User: The target is the bacterial molybdopterin synthase sulfur carrier subunit: MFNVTVEYFASLREQSGVDQEQVQVRARNYLELYRELQSKHGFDLDAAHVQVAVNDEFTLMSHPVQEGVRVVFIPPIAGG

The starting nanobody, numbered sequentially like the target, is: EVQLVESGGGLVQAGGSLRLSCVASGITSGLEFMAWYRQPPGNERDWVATIVKKLTQYADSVKGRFTVSRDNAKNTLYLQMNSLEPEDTATYYCWDAVRKIWGQGTLVTVSS

The two are predicted to dock like this:
């Protein structure tokens, strides 16, 4: 079990309805974390199109989750 | 109403430098998720750089020459462009990815 803060932007913020949330999770890596939150909030974006940053550093989705980190899921920048 | 206004473009010789500014008006929450794009004459807009919180990313063609930065007190996004090449000639646009708005663009012309 890990306690983490997750911050959302753009479409992820819209779909979650929050700017950030603190969650307690059993996810082993950031891919599992994203998919758990995707199920909870109904995110449209597939994990393959989302980047993750942990404590202000771009991080692989496969990286293990750590206690007390700040996680940012970054949707595509895609300008219209 | 939120508006983005770019400035700082102009004519510069190859090897020169320019600093572009993008000033946001009508906002209260800062510039959270921003990018610079450029549109060469007769071509599509190409991504140049992104800034989100403290993280920056750059297109391969500009890495080491361009630096994106932000001054939250002034609600201003910057693009420092060094070692300019003729291929950098384009209209440069800032993009707010949260609010999904474009600026009007500022023309940069790099002569040989």
């Amino acid at each position: 079990m890990f306690n983490v803060t997750v911050e959302y932007f753009a479409s992820l913020r819209e779909q979650s309805g929050v700017d950030q949330e603190q969650v307690q999770v059993r996810a082993r890596n950031y891919l599992e974390l994203y998919r758990e939150l995707q199920s909870k909030h109904g995110f449209d974006l597939d994990a393959a199109h989302v980047q993750v940053a942990v404590n202000d550093e771009f991080t692989l989705m496969s990286h293990p989750v750590q206690e007390g980190v700040r996680v940012v899921f970054i949707p595509p920048i895609a300008g219209g | 109403e939120v508006q983005l206004v770019e400035s700082g473009g102009g004519l510069v010789q190859a090897g020169g430098s320019l600093r572009l500014s993008c000033v946001a008006s009508g906002i209260t929450s800062g510039l959270e998720f921003m990018a610079w794009y450029r549109q060469p004459p007769g071509n599509e807009r190409d991504w140049v750089a992104t800034i989100v919180k403290k993280l920056t990313q750059y297109a391969d063609s500009v890495k080491g020459r361009f630096t994106v930065s932000r001054d939250n007190a002034k609600n201003t996004l910057y693009l420092q462009m060094n070692s300019l090449e003729p291929e950098d000639t384009a209209t440069y646009y800032c993009w707010d990815a949260v609010r999904k708005i474009w600026g009007q663009g500022t023309l940069v012309t790099v002569s040989s």

The structures and outcomes here are all model predictions, with no binding measurements behind them.

What does K53D/K54D do? In the nanobody's CDR2, K53 lies against target E7 and F9, forming a salt bridge with E7 but sitting near the positive R70. K54 pairs with target D56.

Model: The pair is computed to be unfavorable. D53 still touches target F9 but puts a negative charge beside E7, and D54 makes no lasting contact. Both salt bridges are gone, which suggests that this acidic patch suits acids poorly. The starting design remains the baseline.

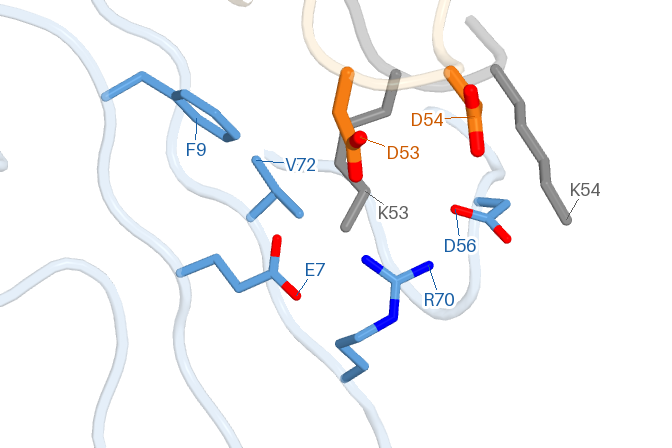
K53D/K54D near target E7, F9, D56 and R70, with old side chains gray, new ones orange and target residues blue. Only one of the repeated predictions is pictured each time, with dashes for its possible hydrogen bonds; the text counts only contacts that most of the models share.

User: And S29G/V98N? S29 in CDR1 has no stable contact, and V98 in CDR3 only grazes target R13.

Model: This variant is expected to be a much stronger binder and becomes the baseline. N98 hydrogen-bonds to the backbone of target A10, and binder F33 now reaches F9 and A10. The polar anchor is a plausible cause, though G29, still without contacts, may help by changing how its loop bends.

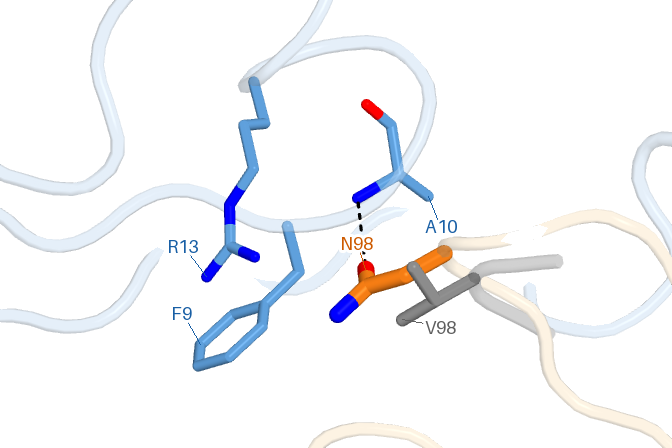
V98N beside target F9, A10 and R13.

User: What about F33I/L55V? F33 in CDR1 covers target F9, A10, I74, P75 and I77, while L55 in CDR2 rests on target A53, D56, E57 and F58.

Model: These mutations are computed to be strongly unfavorable, and the model cannot place the nanobody reliably. Both side chains become smaller and branch close to the backbone, so they may underfill their sites.

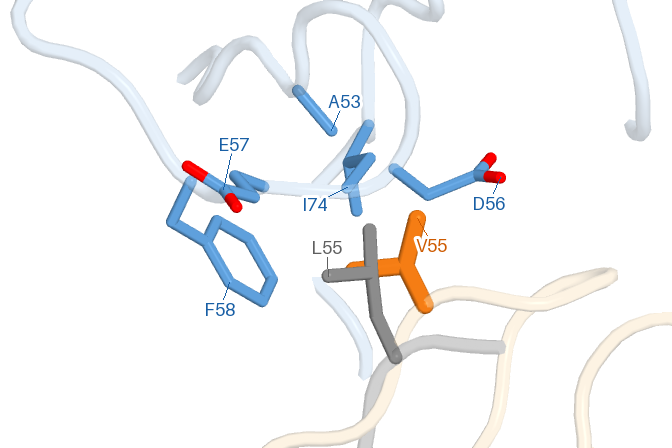
L55V with target A53, D56, E57 and F58.

User: How does Q57K/K100G fare? Binder Q57 leans on target F58, and K100 in CDR3 forms a salt bridge with target E14.

Model: A much weaker binder is expected. K57 leaves target F58 and just brushes Q51, while G100 cannot pair with E14. Binder Y37 and T50 gain contact with target I77, but A35 loses it, and E32 loses its bridge to target R13. The lost charge pairs probably outweigh the gains.

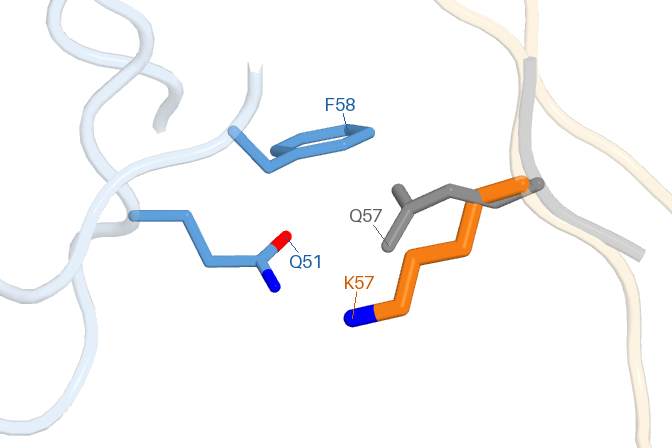
Q57K near target Q51 and F58.

User: Take V52W/K53H/W95L/A97F. V52 sits against target F9 and I74, and K53 pairs with E7. In CDR3, W95 presses on target I77, and A97 lightly touches A10 and I77.

Model: The set is computed to be highly unfavorable, with no dependable binding pose. Large rings replacing V52 and A97 could crowd the interface, but the individual effects cannot be separated.

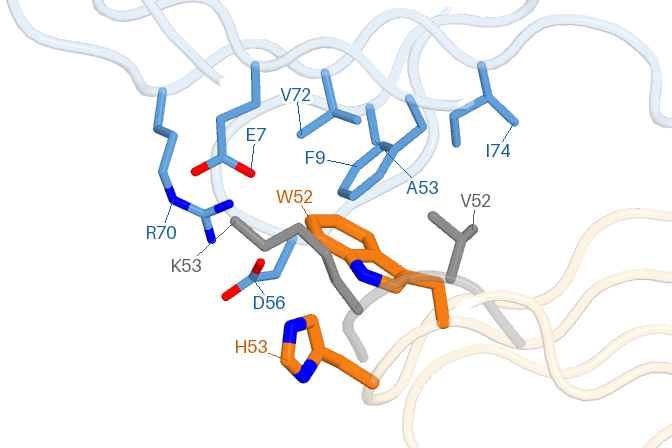
V52W/K53H among target E7, F9, D56 and I74.

User: What happens with L55V/T56Q? Binder L55 lies along target A53, D56, E57 and F58, and binder T56 only skims F58.

Model: Binding is expected to be weaker. V55 keeps target A53, D56 and F58 but no longer reaches E57, and Q56 skims F58 as before. Leucine's extra length likely matters, although the mutations are not tested separately.

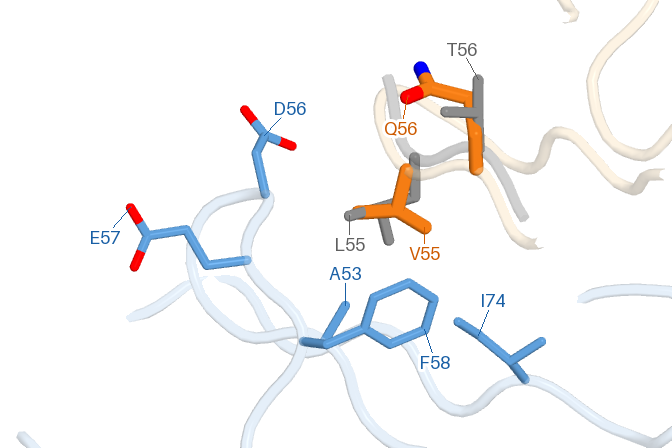
L55V/T56Q by target A53, D56, E57 and F58.

User: And E32G/F33Y in CDR1? E32 touches target F9 and pairs with R13, but lies near the acidic E7. F33 spans target F9, A10, I74, P75 and I77.

Model: This change is computed to be favorable, making it the new baseline. Y33 keeps the ring's contacts and adds a hydrogen bond to the backbone of target P75. G32 only grazes F9, giving up the R13 bridge but also the repulsion from E7. Either mutation could contribute.

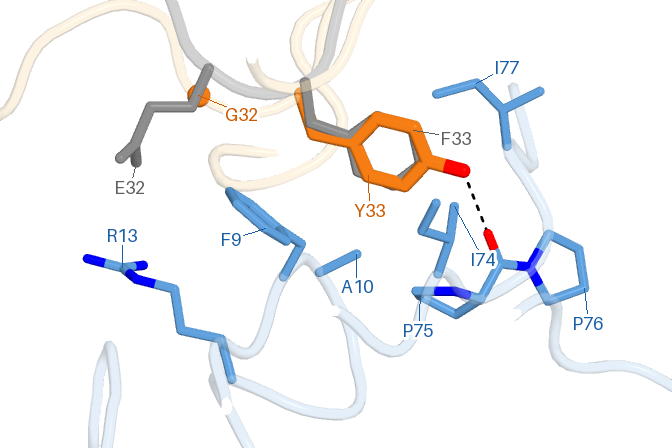
E32G/F33Y with target F9, R13, P75 and I77.

User: What of V52F/L55P? Binder V52 contacts target F9 and I74, and L55 contacts target A53 and D56 through F58.

Model: The variant is expected to be a far weaker binder, and its placement is uncertain. Phenylalanine may be too big for the valine's space, and proline could distort CDR2 while removing the leucine's packing.

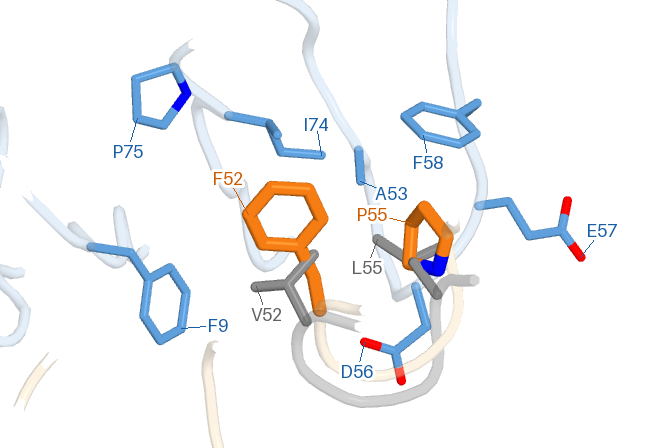
V52F/L55P near target F9, D56, F58 and I74.

User: Consider Y33D/T50Y/K53D/A97Q. Y33 covers the target patch around F9 and P75, and K53 pairs with target E7. T50 in CDR2 grazes target I77, and A97 grazes A10 and I77.

Model: Together they are computed to be very unfavorable, and no trustworthy pose emerges. An acid on the nonpolar patch and another beside target E7 are likely liabilities. The result says little about Y50 or Q97 individually.

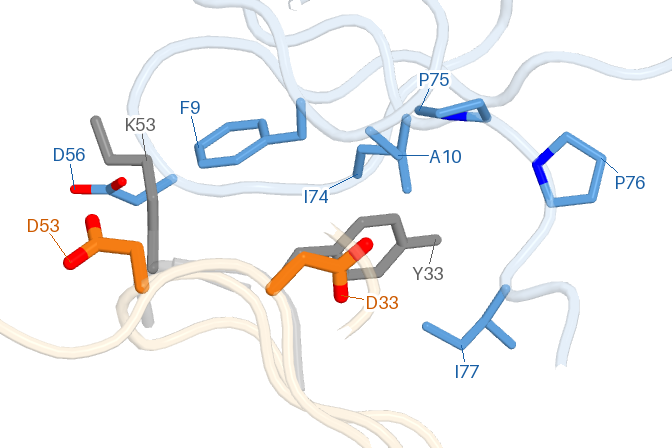
Y33D/K53D overlaid on the baseline's pose, with target F9, D56, P75 and I77.

User: How about G32H/Y33F/A35T/K53Y? G32 brushes target F9, Y33 bonds to the P75 backbone, A35 in CDR1 touches target I77, and K53 pairs with E7.

Model: Expect a much weaker binder, for which the model finds no convincing arrangement. The tyrosine hydroxyl at 33 and the charge at 53 both disappear, and added bulk at 32 and 35 may compound that.

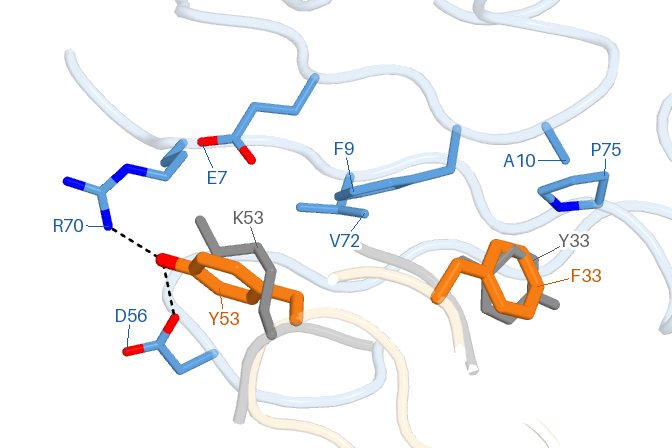
Y33F/K53Y beside target E7, F9, D56 and P75.

User: What does K53R/K54N do? K53 touches target F9 and pairs with E7, close to R70. K54 rests against target D56.

Model: It is computed to be roughly neutral, so the baseline stands. R53 forms salt bridges with both target E7 and D56, still near R70, while N54 keeps only slight contact with D56. The gain and loss may cancel.

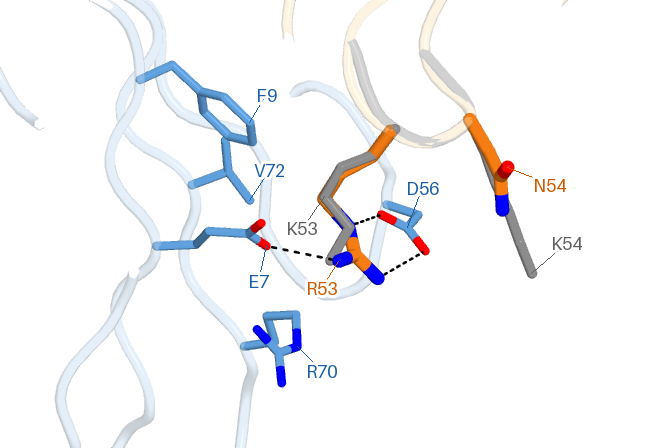
K53R/K54N near target E7, D56 and R70.

User: And Y33M/N98M? Y33 spreads from target F9 and A10 to I74, P75 and I77, bonding to the P75 backbone. N98 bonds to the backbone of target A10.

Model: Considerably weaker binding is expected. M33 retains target F9, P75 and I77 but loses A10 and I74, and M98 lies against R13. Neither methionine reproduces the backbone hydrogen bond it replaces, which likely explains much of the drop.

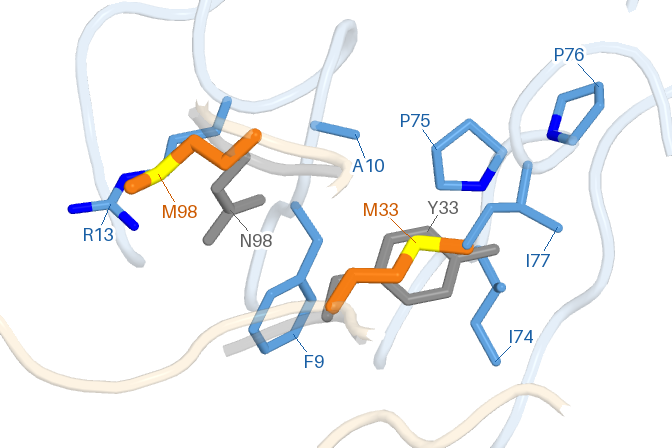
Y33M/N98M with target A10, R13, I74 and P75.

User: What about Y33F/K54R? Y33's ring covers the target patch from F9 to I77 and its hydroxyl reaches the P75 backbone. K54 touches target D56.

Model: This one is computed to be unfavorable. F33 packs on the same residues without the hydrogen bond, and binder W95 and W102 lose target G79. R54 gains a salt bridge to D56, apparently too little to compensate.

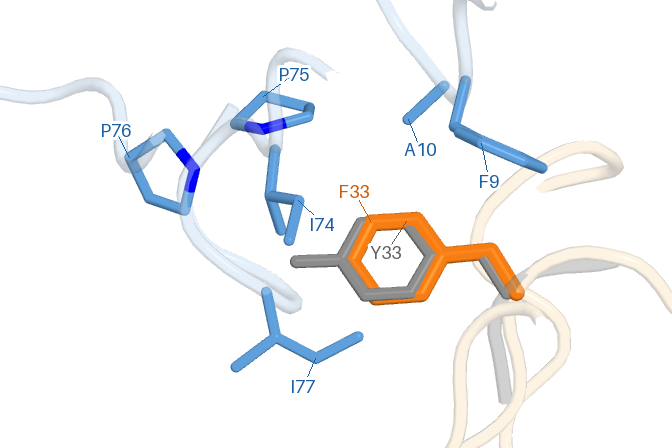
Y33F against target F9, A10, I74, P75 and I77.

User: Take G32D/V52I/L55I/Q57K. G32 grazes target F9, V52 meets F9 and I74, L55 meets A53 and D56 through F58, and Q57 meets F58.

Model: The variant is expected to bind far more weakly. Yet D32 pairs with target R13, I52 keeps the valine's contacts, and K57 hydrogen-bonds to Q51 while staying on F58. I55 loses target E57, as valine did, but the contacts do not explain so large a decline.

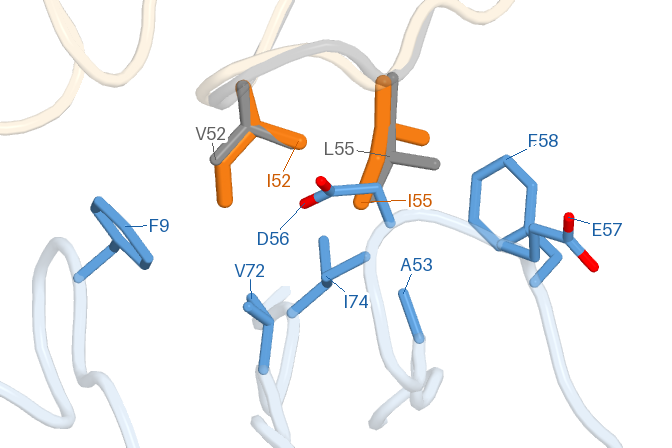
V52I/L55I among target F9, E57, F58 and I74.

User: How does G29S/Y33F compare? G29 has no lasting contact, and Y33 packs around target P75 and bonds to its backbone.

Model: It is expected to be a weaker binder. S29 makes no contact either, the P75 bond goes, and binder W95 and W102 again lose target G79. The same pattern with a different accompanying mutation suggests that the hydroxyl helps seat the nanobody, though Y33F is never tested alone.

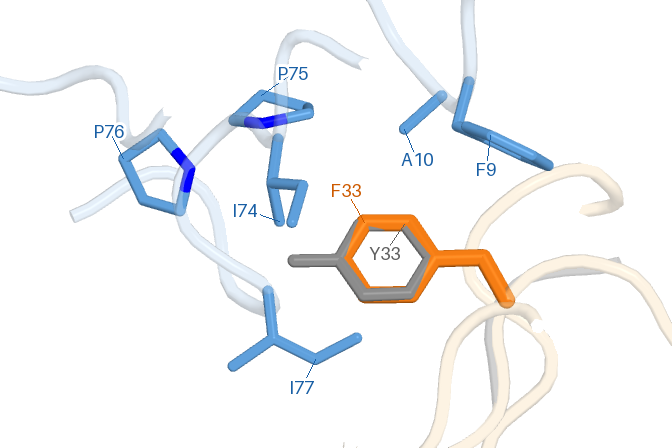
Y33F beside target F9, I74, P75 and I77.

User: And A35E/L55P? A35 touches target I77, and L55 lies on target A53 and D56 through F58.

Model: The combination is computed to be severely unfavorable, leaving the binding mode unresolved. Glutamate would bring a charge against the nonpolar target I77, and proline may again disturb CDR2. Either could be enough.

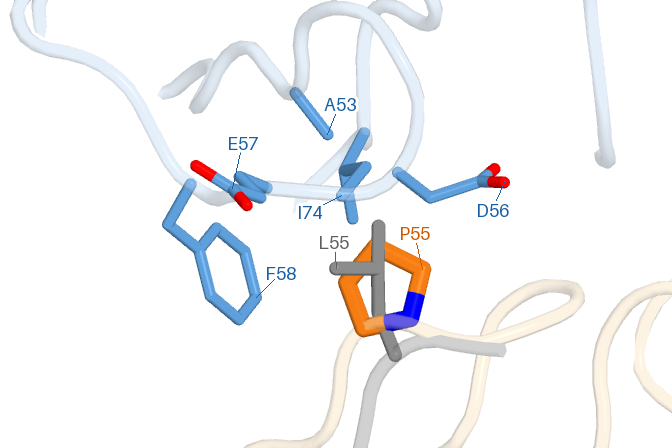
L55P near target A53, D56, E57 and F58.

User: What happens with Y33M/K53H/K54R/N98G? Y33 and N98 bond to the target backbone at P75 and A10, respectively. K53 pairs with target E7, and K54 touches D56.

Model: A markedly weaker binder is expected. M33 loses target F9, A10 and the P75 bond, and G98 only brushes A10 and E14. H53 has a hydrogen bond to E7 in place of the salt bridge, and binder V52 leaves target I74. R54 pairs with D56, but that seems no substitute for the backbone anchors.

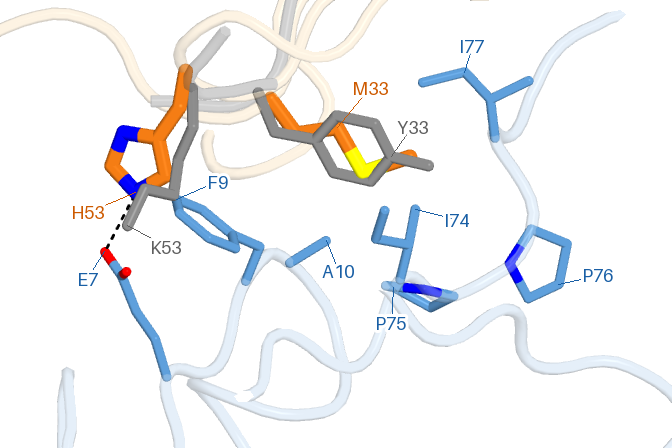
Y33M/K53H with target E7, F9, P75 and I77.

User: What about Q57F/A97L? Binder Q57 rests on target F58, and A97 has light contact with target A10 and I77.

Model: These are computed to be strongly unfavorable. F57 reaches target F58, I74 and I77, and L97 meets F9, but binder Y33 loses I74 and P75, including its hydrogen bond. The added bulk appears to displace a more valuable residue.

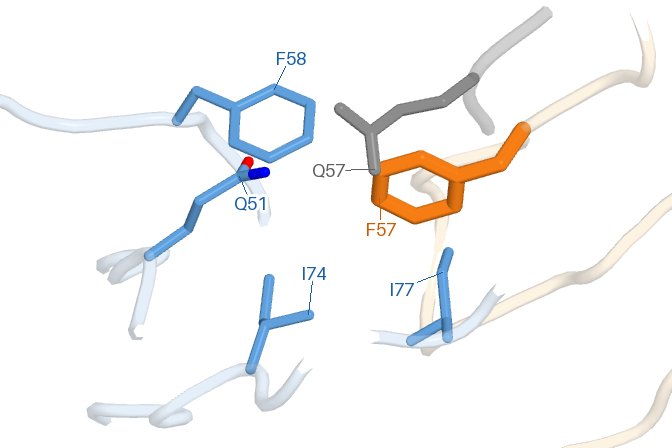
Q57F near target Q51, F58, I74 and I77.

User: And T28D/T50Y/K53R/N98D? T28 in CDR1 has no stable contact, and T50 grazes target I77. K53 touches target F9 and pairs with E7, and N98 bonds to the A10 backbone.

Model: This variant is expected to be a stronger binder and becomes the baseline. Y50 packs on target I74 and I77 and hydrogen-bonds to Q51, while binder Y37 and W47 also close on I77. R53 leaves F9 but bridges E7 and D56. D98 keeps the A10 bond and adds a salt bridge to target R13, and D28 makes no contact. Fuller packing and matched charges probably help, but no single mutation can take the credit.

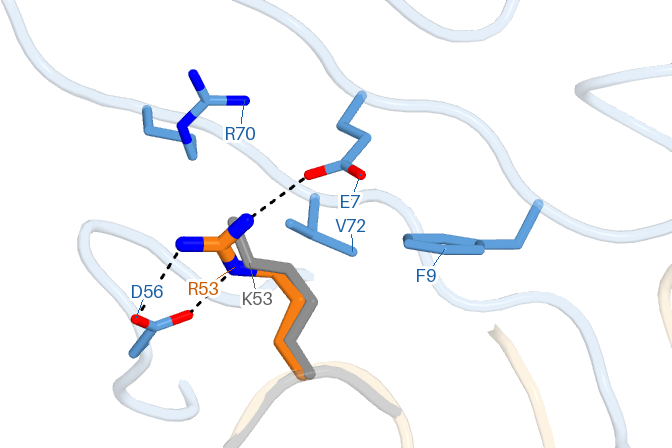
K53R among target E7, F9, D56 and R70.

User: Which design comes out best, and what does this target want?

Model: The best carries T28D/S29G/E32G/F33Y/T50Y/K53R/V98D. It has a confidently modelled interface and is expected to be a much stronger binder than the start: EVQLVESGGGLVQAGGSLRLSCVASGIDGGLGYMAWYRQPPGNERDWVAYIVRKLTQYADSVKGRFTVSRDNAKNTLYLQMNSLEPEDTATYYCWDADRKIWGQGTLVTVSS

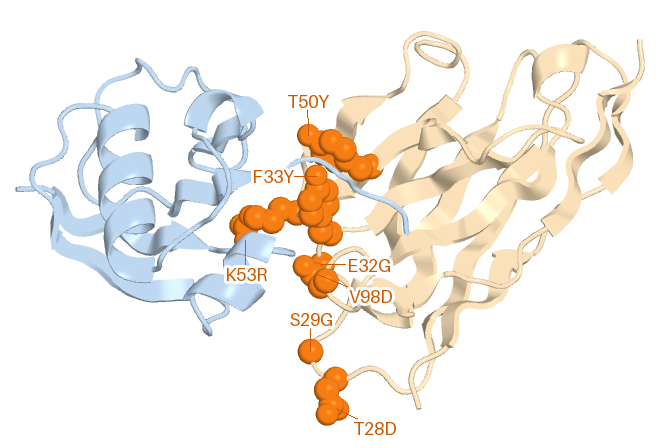
The whole final complex, with the target pale blue, the binder pale orange and side chains that differ from the start as orange spheres.

The predictions favor aromatic cover for the target's nonpolar patch and C-terminal tail. Binder Y33 is central, packing on target F9, A10, I74, P75 and I77 and bonding to the backbone of P75 and I77. Binder A35, Y37, W47, Y50 and W95 gather around target I77, and Y37, W95 and W102 hold the tail beyond it. Binder V52 fits against target F9 and I74, while L55 and Q57 cover target F58.

Around that core, they favor complementary charges: a basic residue at binder 53 for target E7 and D56, lysine at 100 for target E14, and a short polar residue at 98 for the target A10 backbone, with aspartate also pairing with R13.

Since the mutations come in groups, the cautions are inferences. The predictions argue against replacing binder Y33 or L55, placing acids at 35, 53 or 54, and adding bulk at 52 or 97. New contacts seem to offer little when they cost the hydrogen bonds to the target's backbone.